Engineer: What is the target?

Analyst: An ArsR-type helix-turn-helix domain protein from Nitrososphaera, possibly just one domain of it. The site is mostly strands and adjoining loops, with a helix at one edge.

Engineer: The target sequence is: MKGTLDSITASSKWIEQTLSSKVRIRILVFLAANRGRAFSRYKISSATNVSAKEVSKHMKILVEAKLVKTVSGGVMLYSFDEGELALLFAEFLRRCVS

The starting binder, a nanobody numbered sequentially, is: QVQLVESGGGLVQAGGSLRLSCAASGSSFIIDDSGWYRQAPGKERELVAAIESDGSTNYADSVKGRFTISRDNAKNTVYLQMNSLKPEDTAVYYCNFRVLIPDGGTYRRGDYWGKGTPVTVSS

Predicted structure:
């Protein structure tokens, strides 16, 4: 375990800040399952049974974590991110559920 | 459906400049990001420059400081200003738009490419 313990300790804060909410995880999983689509906060709200206000709070955290990306036109839209971290997370989910 | 029209390529001497344009038209869509790629004969297509919906830009190392990407949102047009051109910049340049298209009350991603515009830089 060369530098693995130090990496795990540093990752603990990110995990606790990002994945500490069952509701936020439910929203994140919904977006991951719908990769290639984008949603307004109101569509996410209805799909996850989370108020639009709470969806907005969770989106700030998920965007900062690079798990969700935004597209702004006249309306803010959210989609599962296409970066390396997000793709690894989606693969993790695929392997964990069966 | 989105259609892309590229213009501005051609033949230029080393040290010269060219400005590429790419206009997107079609039915309702929201631009997520757009950019320019190039492909020289016998090589793989490579990213040259990209501009995201928030305006942030990204450049290949080989063109930093010489090329500038910009966008006119009112015209759905992306530009690539190419200065200090080198023979190594000779390639077919392709514009790319990644968009969101309305689909059943949500949006789906679409990925559209121009036909390509040849750029030749002579020594």
């Amino acid at each position: 375990m060369k530098g693995t313990l130090d990496s795990i300790t540093a990752s603990s804060k990110w995990i606790e800040q990002t994945l500490s909410s069952k509701v936020r995880i439910r929203i994140l999983v919904f977006l991951a399952a719908n990769r290639g689509r984008a949603f307004s906060r109101y569509k996410i709200s209805s799909a996850t049974n989370v108020s639009a206000k709470e969806v907005s709070k969770h989106m700030k955290i998920l965007v900062e974590a690079k798990l969700v990306k935004t597209v702004s036109g006249g309306v803010m839209l959210y989609s599962f991110d296409e970066g390396e971290l997000a793709l690894l997370f989606a693969e993790f989910l695929r392997r964990c559920v069966s | 459906q989105v259609q892309l029209v590229e213009s501005g390529g051609g033949l230029v001497q080393a040290g010269g400049s060219l400005r590429l344009s790419c206009a997107a038209s079609g039915s309702s869509f929201i631009i997520d990001d757009s950019g320019w790629y190039r492909q020289a004969p016998g090589k793989e297509r490579e990213l040259v420059a990209a501009i995201e919906s928030d305006g942030s830009t990204n450049y290949a190392d080989s063109v930093k400081g010489r090329f500038t990407i910009s966008r006119d949102n009112a015209k759905n047009t992306v530009y690539l200003q190419m200065n200090s051109l080198k023979p190594e910049d000779t390639a077919v340049y392709y514009c790319n738009f990644r968009v969101l298209i309305p689909d059943g009350g949500t949006y789906r991603r679409g990925d559209y490419w121009g036909k390509g515009t040849p750029v030749t830089v002579s020594s």

How does it sit?

Analyst: All structures and binding effects here are computed, not measured. The binder's CDR3 runs along target G36 to F39, with Y107 and R109 making backbone hydrogen bonds, while CDR1 lies near target K69, V71 and G73. This is our working design, the baseline for each mutant until something surpasses it.

Engineer: What about I to Q at position 30 and T to E at position 106?

Analyst: Predicted affinity falls sharply, and the mutant has no reliable placement. Binder I30 rests against target G73, while T106 hydrogen-bonds to target R37 and lies against F39 and K43. Glutamate might seem suited to those basic neighbors, but both replacements are longer and more polar, and may fit poorly.

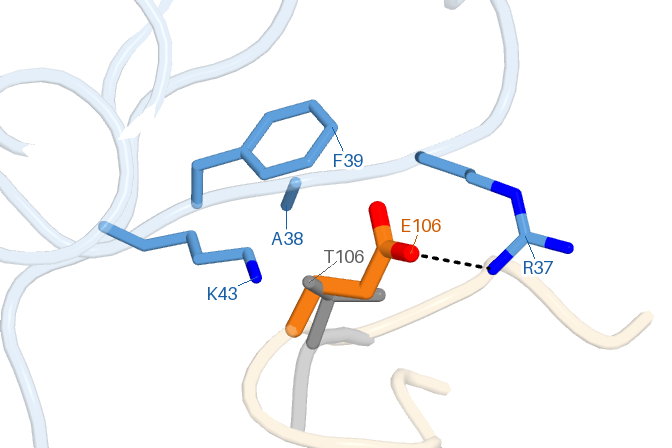
T to E at position 106 beside target R37, F39 and K43, with the old side chain gray, the new one orange and target residues blue. Throughout, dashed lines are the polar contacts of just the one model drawn; the text goes by what most predictions agree on, which may be fewer bonds.

Engineer: Suppose CDR3 takes R to S at position 98, L to T at 100, G to I at 105 and R to Y at 108.

Analyst: The predicted effect is strongly negative. Serine cannot keep R98's salt bridge to target E82, and threonine offers target A38 and V71 less nonpolar surface than L100. G105 and R108 only graze the target, but no dependable pose remains to apportion blame.

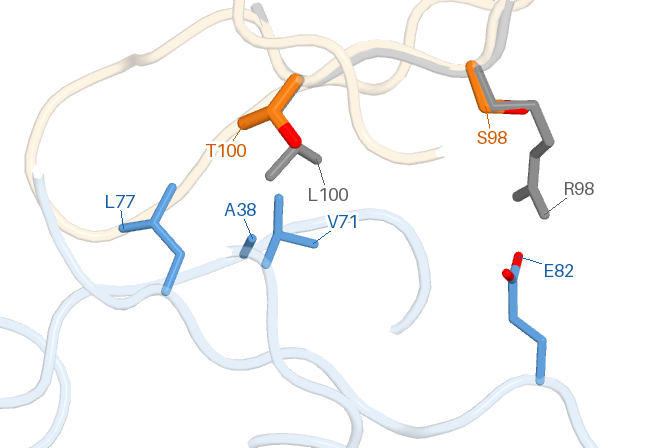
L to T at 100 and R to S at 98, overlaid on the earlier pose near target A38, V71 and E82.

Engineer: And S to K at position 53, G to R at 105, Y to N at 107 and R to K at 109?

Analyst: They are predicted to destabilize the complex severely, leaving its arrangement uncertain. Binder Y107 covers target A38 and L77, which asparagine is probably too small and polar to do. The peripheral positions 53 and 105 also gain positive charge near an already basic surface.

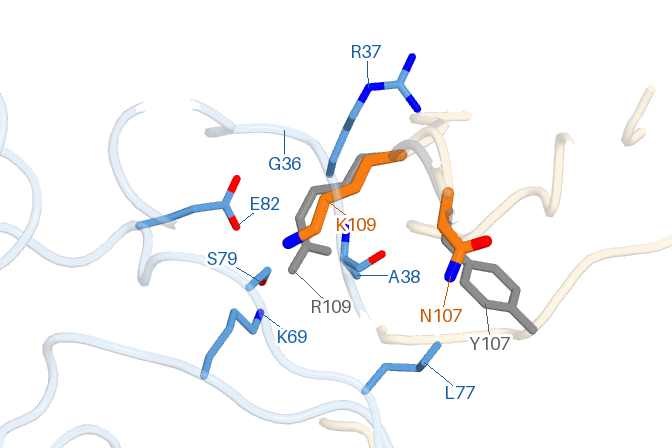
R to K at 109 and Y to N at 107, overlaid on the earlier pose near target G36, A38 and L77.

Engineer: How about S to D at position 53 with Y to Q at 107?

Analyst: Predicted affinity drops steeply, with no trustworthy pose. Glutamine could in principle keep Y107's backbone bond to target A38, so the missing ring is a likelier cause. Binder S53, in CDR2, only brushes target T70 and V71, though a charge there could also matter.

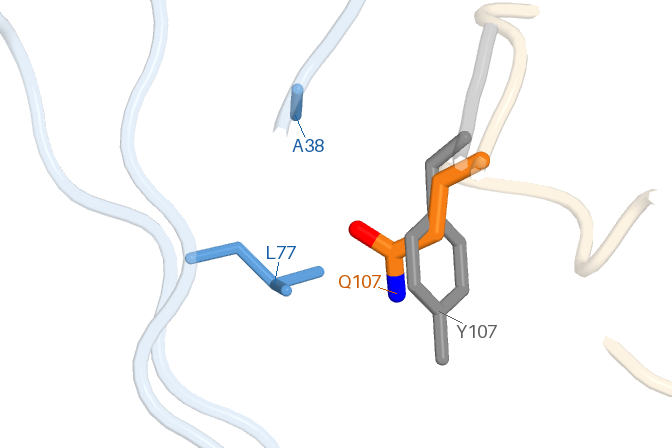
Y to Q at 107, overlaid on the earlier pose near target A38 and L77.

Engineer: What follows from T to E at position 106 and R to L at 109?

Analyst: The pair is predicted to diminish binding greatly, and the binder's position becomes unclear. Besides its backbone bond to target G36, R109 hydrogen-bonds to S79 and contacts E82. Leucine has no polar tip for those partners, although glutamate at 106 is again a suspect.

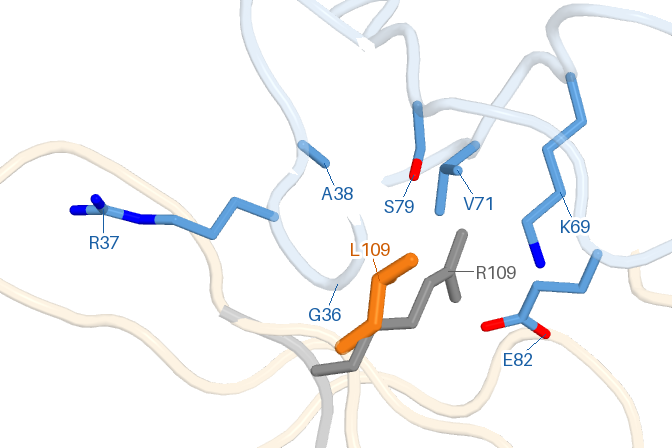
R to L at 109 beside target G36, S79 and E82.

Engineer: Consider D to A at position 33, S to E at 53, L to F at 100 and R to F at 109.

Analyst: The predicted effect is heavily negative, with no settled pose. Binder D33 and S53 are marginal contacts, and phenylalanine keeps position 100 nonpolar. A ring at 109 cannot supply arginine's hydrogen bond to target S79, making it a plausible, unproven cause.

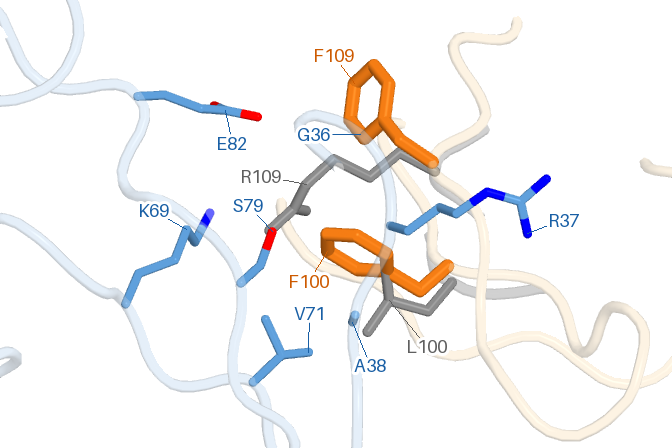
R to F at 109 and L to F at 100 beside target A38, V71, S79 and E82.

Engineer: What of D to H at position 32, T to S at 106, Y to R at 107 and R to T at 109?

Analyst: Predicted affinity falls a long way, and no convincing complex forms. Histidine gives up the negative charge behind binder D32's salt bridge with target K69. Both CDR3 residues that pair with the target backbone change too, so several supports may go at once.

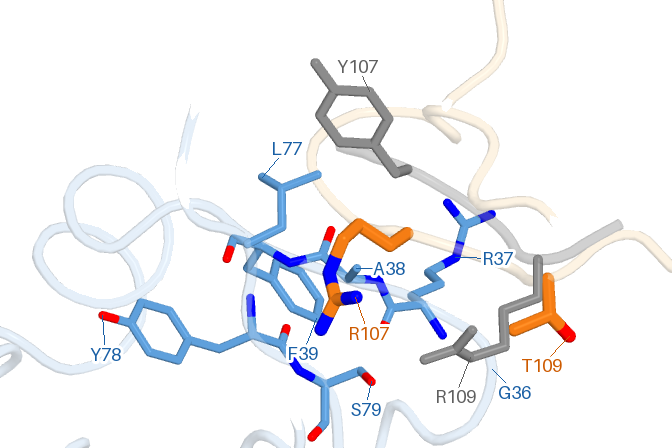
R to T at 109 and Y to R at 107, overlaid on the earlier pose near target G36, A38, L77 and S79.

Engineer: And T to D at position 106 with Y to Q at 107?

Analyst: These are predicted to destabilize the complex greatly, leaving no credible pose. Any attraction between aspartate and target R37 or K43 apparently cannot offset replacing both the threonine against F39 and the ring against L77.

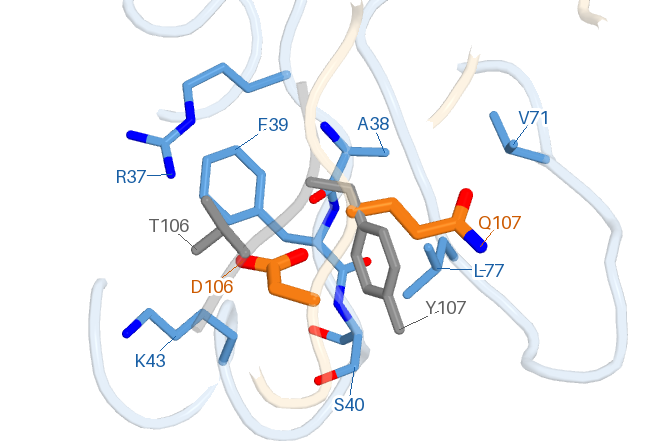
Y to Q at 107 and T to D at 106 beside target R37, F39, K43 and L77.

Engineer: How do I to N at position 30 and T to Y at 106 fare?

Analyst: Predicted affinity falls markedly, and placement is unreliable. Asparagine puts a polar group where isoleucine meets target G73. Tyrosine may be too bulky for threonine's spot among target R37, F39 and K43.

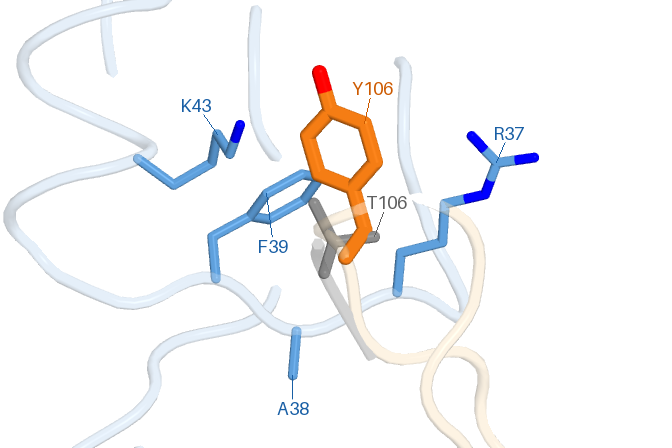
T to Y at 106 beside target R37, F39 and K43.

Engineer: What about I to Y at position 30 and D to Q at 103?

Analyst: The mutant is predicted to diminish binding drastically, with no clear pose. Neutral glutamine cannot reproduce binder D103's salt bridge to target R37, and tyrosine may crowd the G73 loop. Either could be responsible.

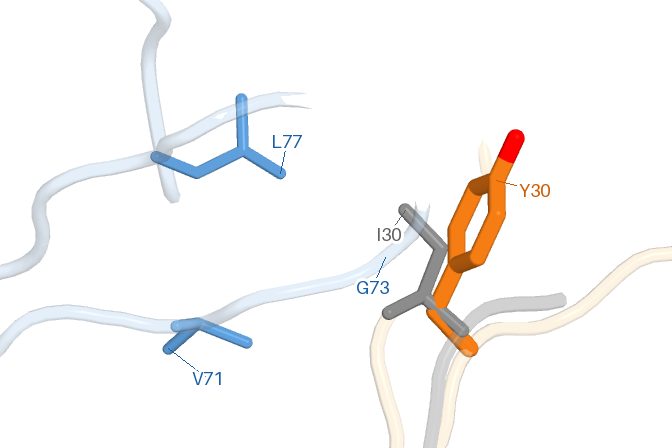
I to Y at 30 beside target V71, G73 and L77.

Engineer: Take L to P at position 100 with D to G at 103.

Analyst: The predicted effect is very negative, and the pose is unresolved. The leucine against target A38 and V71 goes, as does the charge facing R37. Proline restricts a backbone and glycine loosens it, so CDR3 may also change shape.

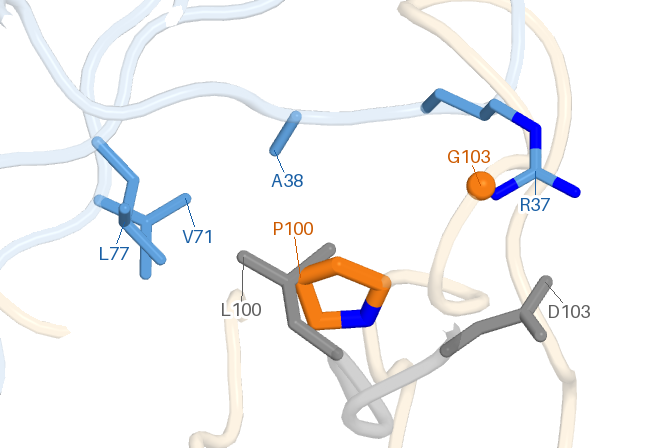
L to P at 100 and D to G at 103, overlaid on the earlier pose near target R37, A38 and V71.

Engineer: And I to M at position 31 with Y to I at 107?

Analyst: Predicted affinity plunges, without a dependable pose. Binder I31 only skims target V71, which points toward 107. Isoleucine is hydrophobic, but its branched shape may not replace a flat ring across target A38 and L77.

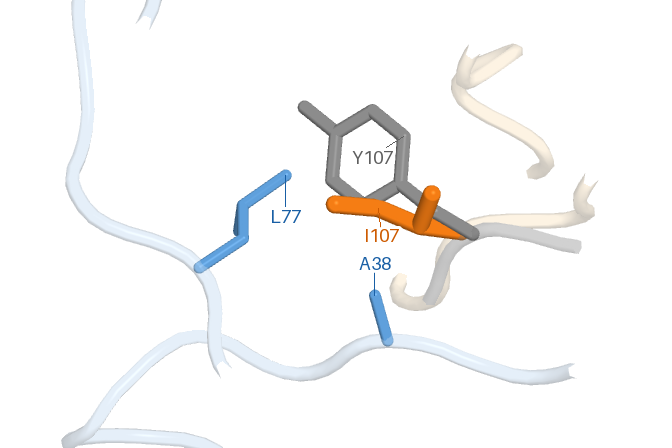
Y to I at 107, overlaid on the earlier pose near target A38 and L77.

Engineer: What happens with D to G at position 32 and R to K at 109?

Analyst: They are predicted to destabilize the complex badly, leaving the fit uncertain. Glycine removes the salt bridge to target K69 and the side chain touching V71. Lysine keeps the charge at 109 but lacks arginine's broad hydrogen-bonding tip, which may matter near target S79 and E82.

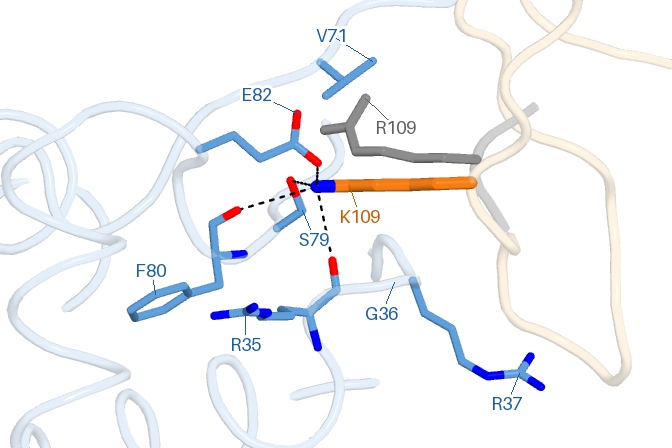
R to K at 109 beside target G36, S79 and E82.

Engineer: How about D to P at position 33 and Y to R at 107?

Analyst: Predicted affinity falls far, again with no reliable placement. Arginine brings charge to the nonpolar patch of target A38 and L77. Binder D33 hardly reaches target K69, but proline could distort CDR1.

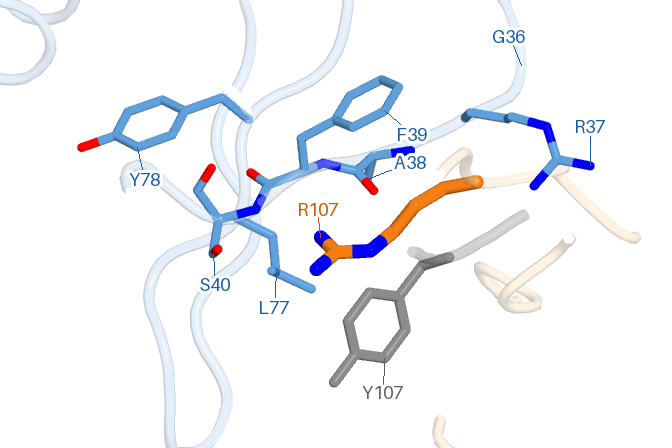
Y to R at 107, overlaid on the earlier pose near target A38, F39 and L77.

Engineer: What of S to T at position 56, L to F at 100, T to G at 106 and D to S at 111?

Analyst: This combination is predicted to boost binding, and becomes the working design. F100 keeps leucine's contacts with target A38 and V71 and also reaches R37. G106 gives up threonine's hydrogen bond and close packing, binder D32 loses contact with V71, and positions 56 and 111 make no lasting contact. The wider ring may explain the gain, though nothing isolates it. F100's presence in an earlier losing mutant evidently doesn't rule it out.

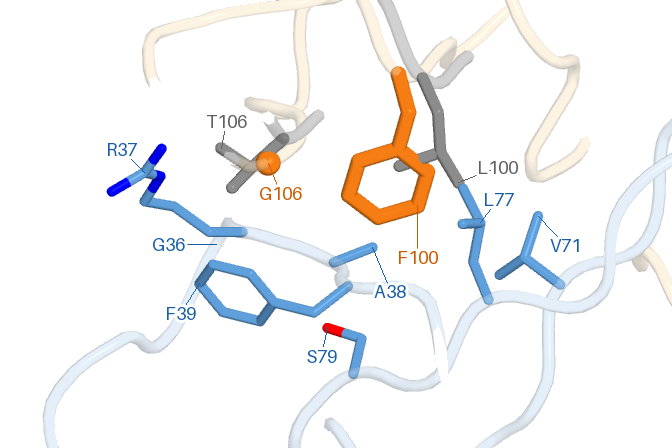
L to F at 100 and T to G at 106 beside target R37, A38, F39 and V71.

Engineer: From there, what about S to T at position 53, G to A at 105, G to R at 106 and Y to V at 107?

Analyst: The predicted effect is sharply negative, with no believable pose. Valine probably covers less of target A38 and L77 than tyrosine. Two glycines that lightly touch target R37 and F39 also gain side chains, one placing positive charge near R37.

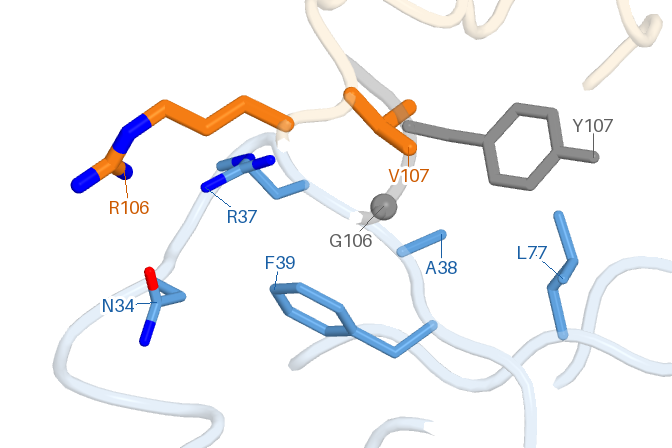
Y to V at 107 and G to R at 106, overlaid on the earlier pose near target R37, A38, F39 and L77.

Engineer: And E to Y at position 52, F to L at 100, G to T at 106 and S to D at 111?

Analyst: Predicted affinity falls. T106 regains its hydrogen bond to target R37, binder D32 touches V71 again, and D33 gains a salt bridge with K69, yet L100 loses the ring's contact with R37. Positions 52 and 111 make no stable contact. This fits a role for F100, without proving it.

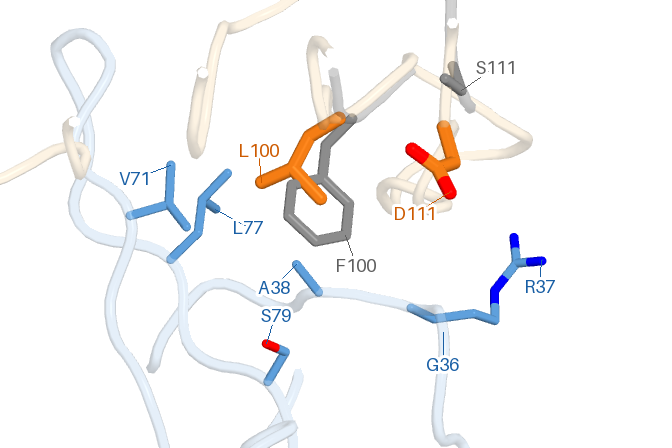
F to L at 100 and S to D at 111, with target R37, A38 and V71.

Engineer: What do I to V at position 30 and G to V at 110 do?

Analyst: They are predicted to stabilize the complex, and both join the working design. Binder I30 by now leans on target L77, and valine does likewise. Position 110 has no persistent contact either way. Valine there might stiffen CDR3, but the contacts don't explain the gain.

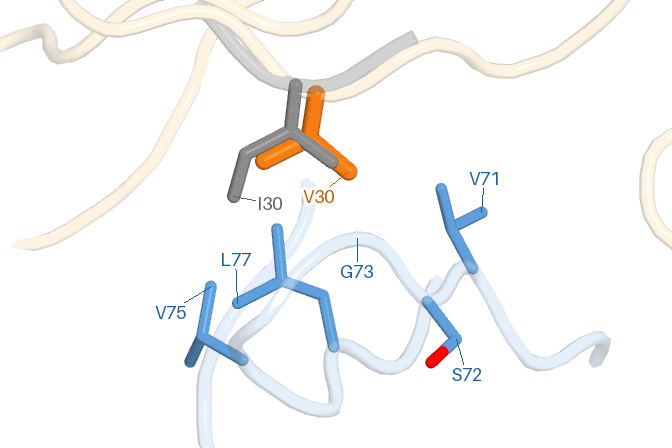
I to V at 30 beside target V71, G73 and L77.

Engineer: How about D to R at position 33 with G to T at 106?

Analyst: Predicted affinity is essentially unchanged, so the working design stays. Binder D33 sits near the like charge of target E82, whereas R33 finds no consistent partner. T106 restores the hydrogen bond to R37 and contacts with F39 and K43. These apparent benefits may be minor, or offset by unseen costs.

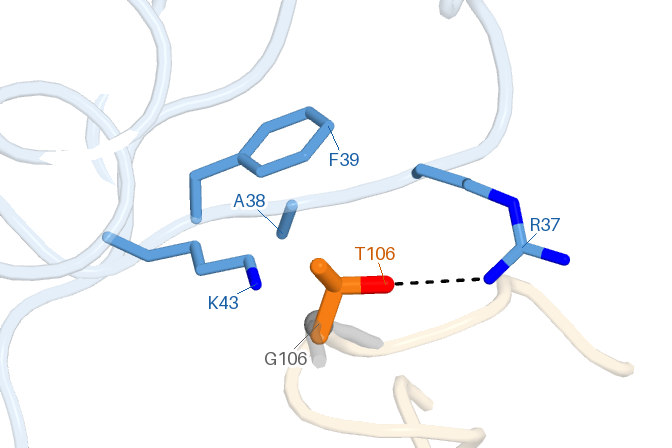
G to T at 106 beside target R37, F39 and K43.

Engineer: Which design is best overall?

Analyst: The one carrying V30, T56, F100, G106, V110 and S111. Its predicted binding is far better than the start's, with moderate confidence in the interface. Its sequence is: QVQLVESGGGLVQAGGSLRLSCAASGSSFVIDDSGWYRQAPGKERELVAAIESDGTTNYADSVKGRFTISRDNAKNTVYLQMNSLKPEDTAVYYCNFRVFIPDGGGYRRVSYWGKGTPVTVSS

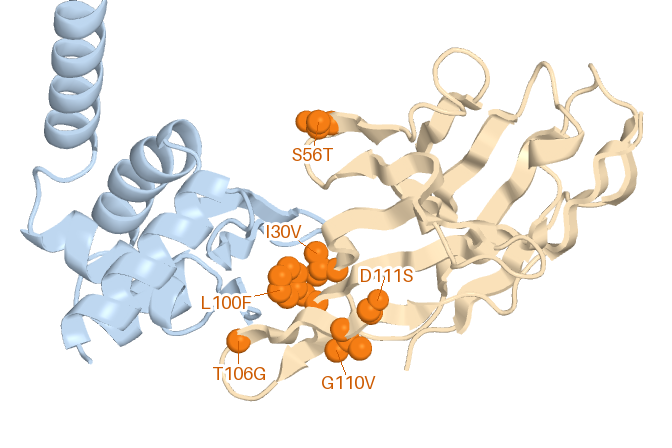
The whole final complex, target pale blue and binder pale orange, with side chains that differ from the start as orange spheres.

Engineer: So what does this target want from a binder?

Analyst: The predictions favor a CDR3 that bonds to the backbone of target G36 and A38. That means tyrosine at binder 107, covering A38 and L77, and arginine at 109, reaching S79 and E82. Every mutant replacing either has far weaker predicted binding, though each carries other mutations.

They also favor a large nonpolar side chain at 100, with phenylalanine spanning target R37, A38 and V71, and a compact aliphatic one at 30 against L77. Binder D32 and R98 supply opposite charges for target K69 and E82, and S53 hydrogen-bonds to the backbone of T70. Position 106 accommodates glycine or threonine.

The changes to avoid, on this joint evidence, are charge or bulk at 106, polar or aromatic residues at 30, proline at 100, and losing the acids at 32 and 103.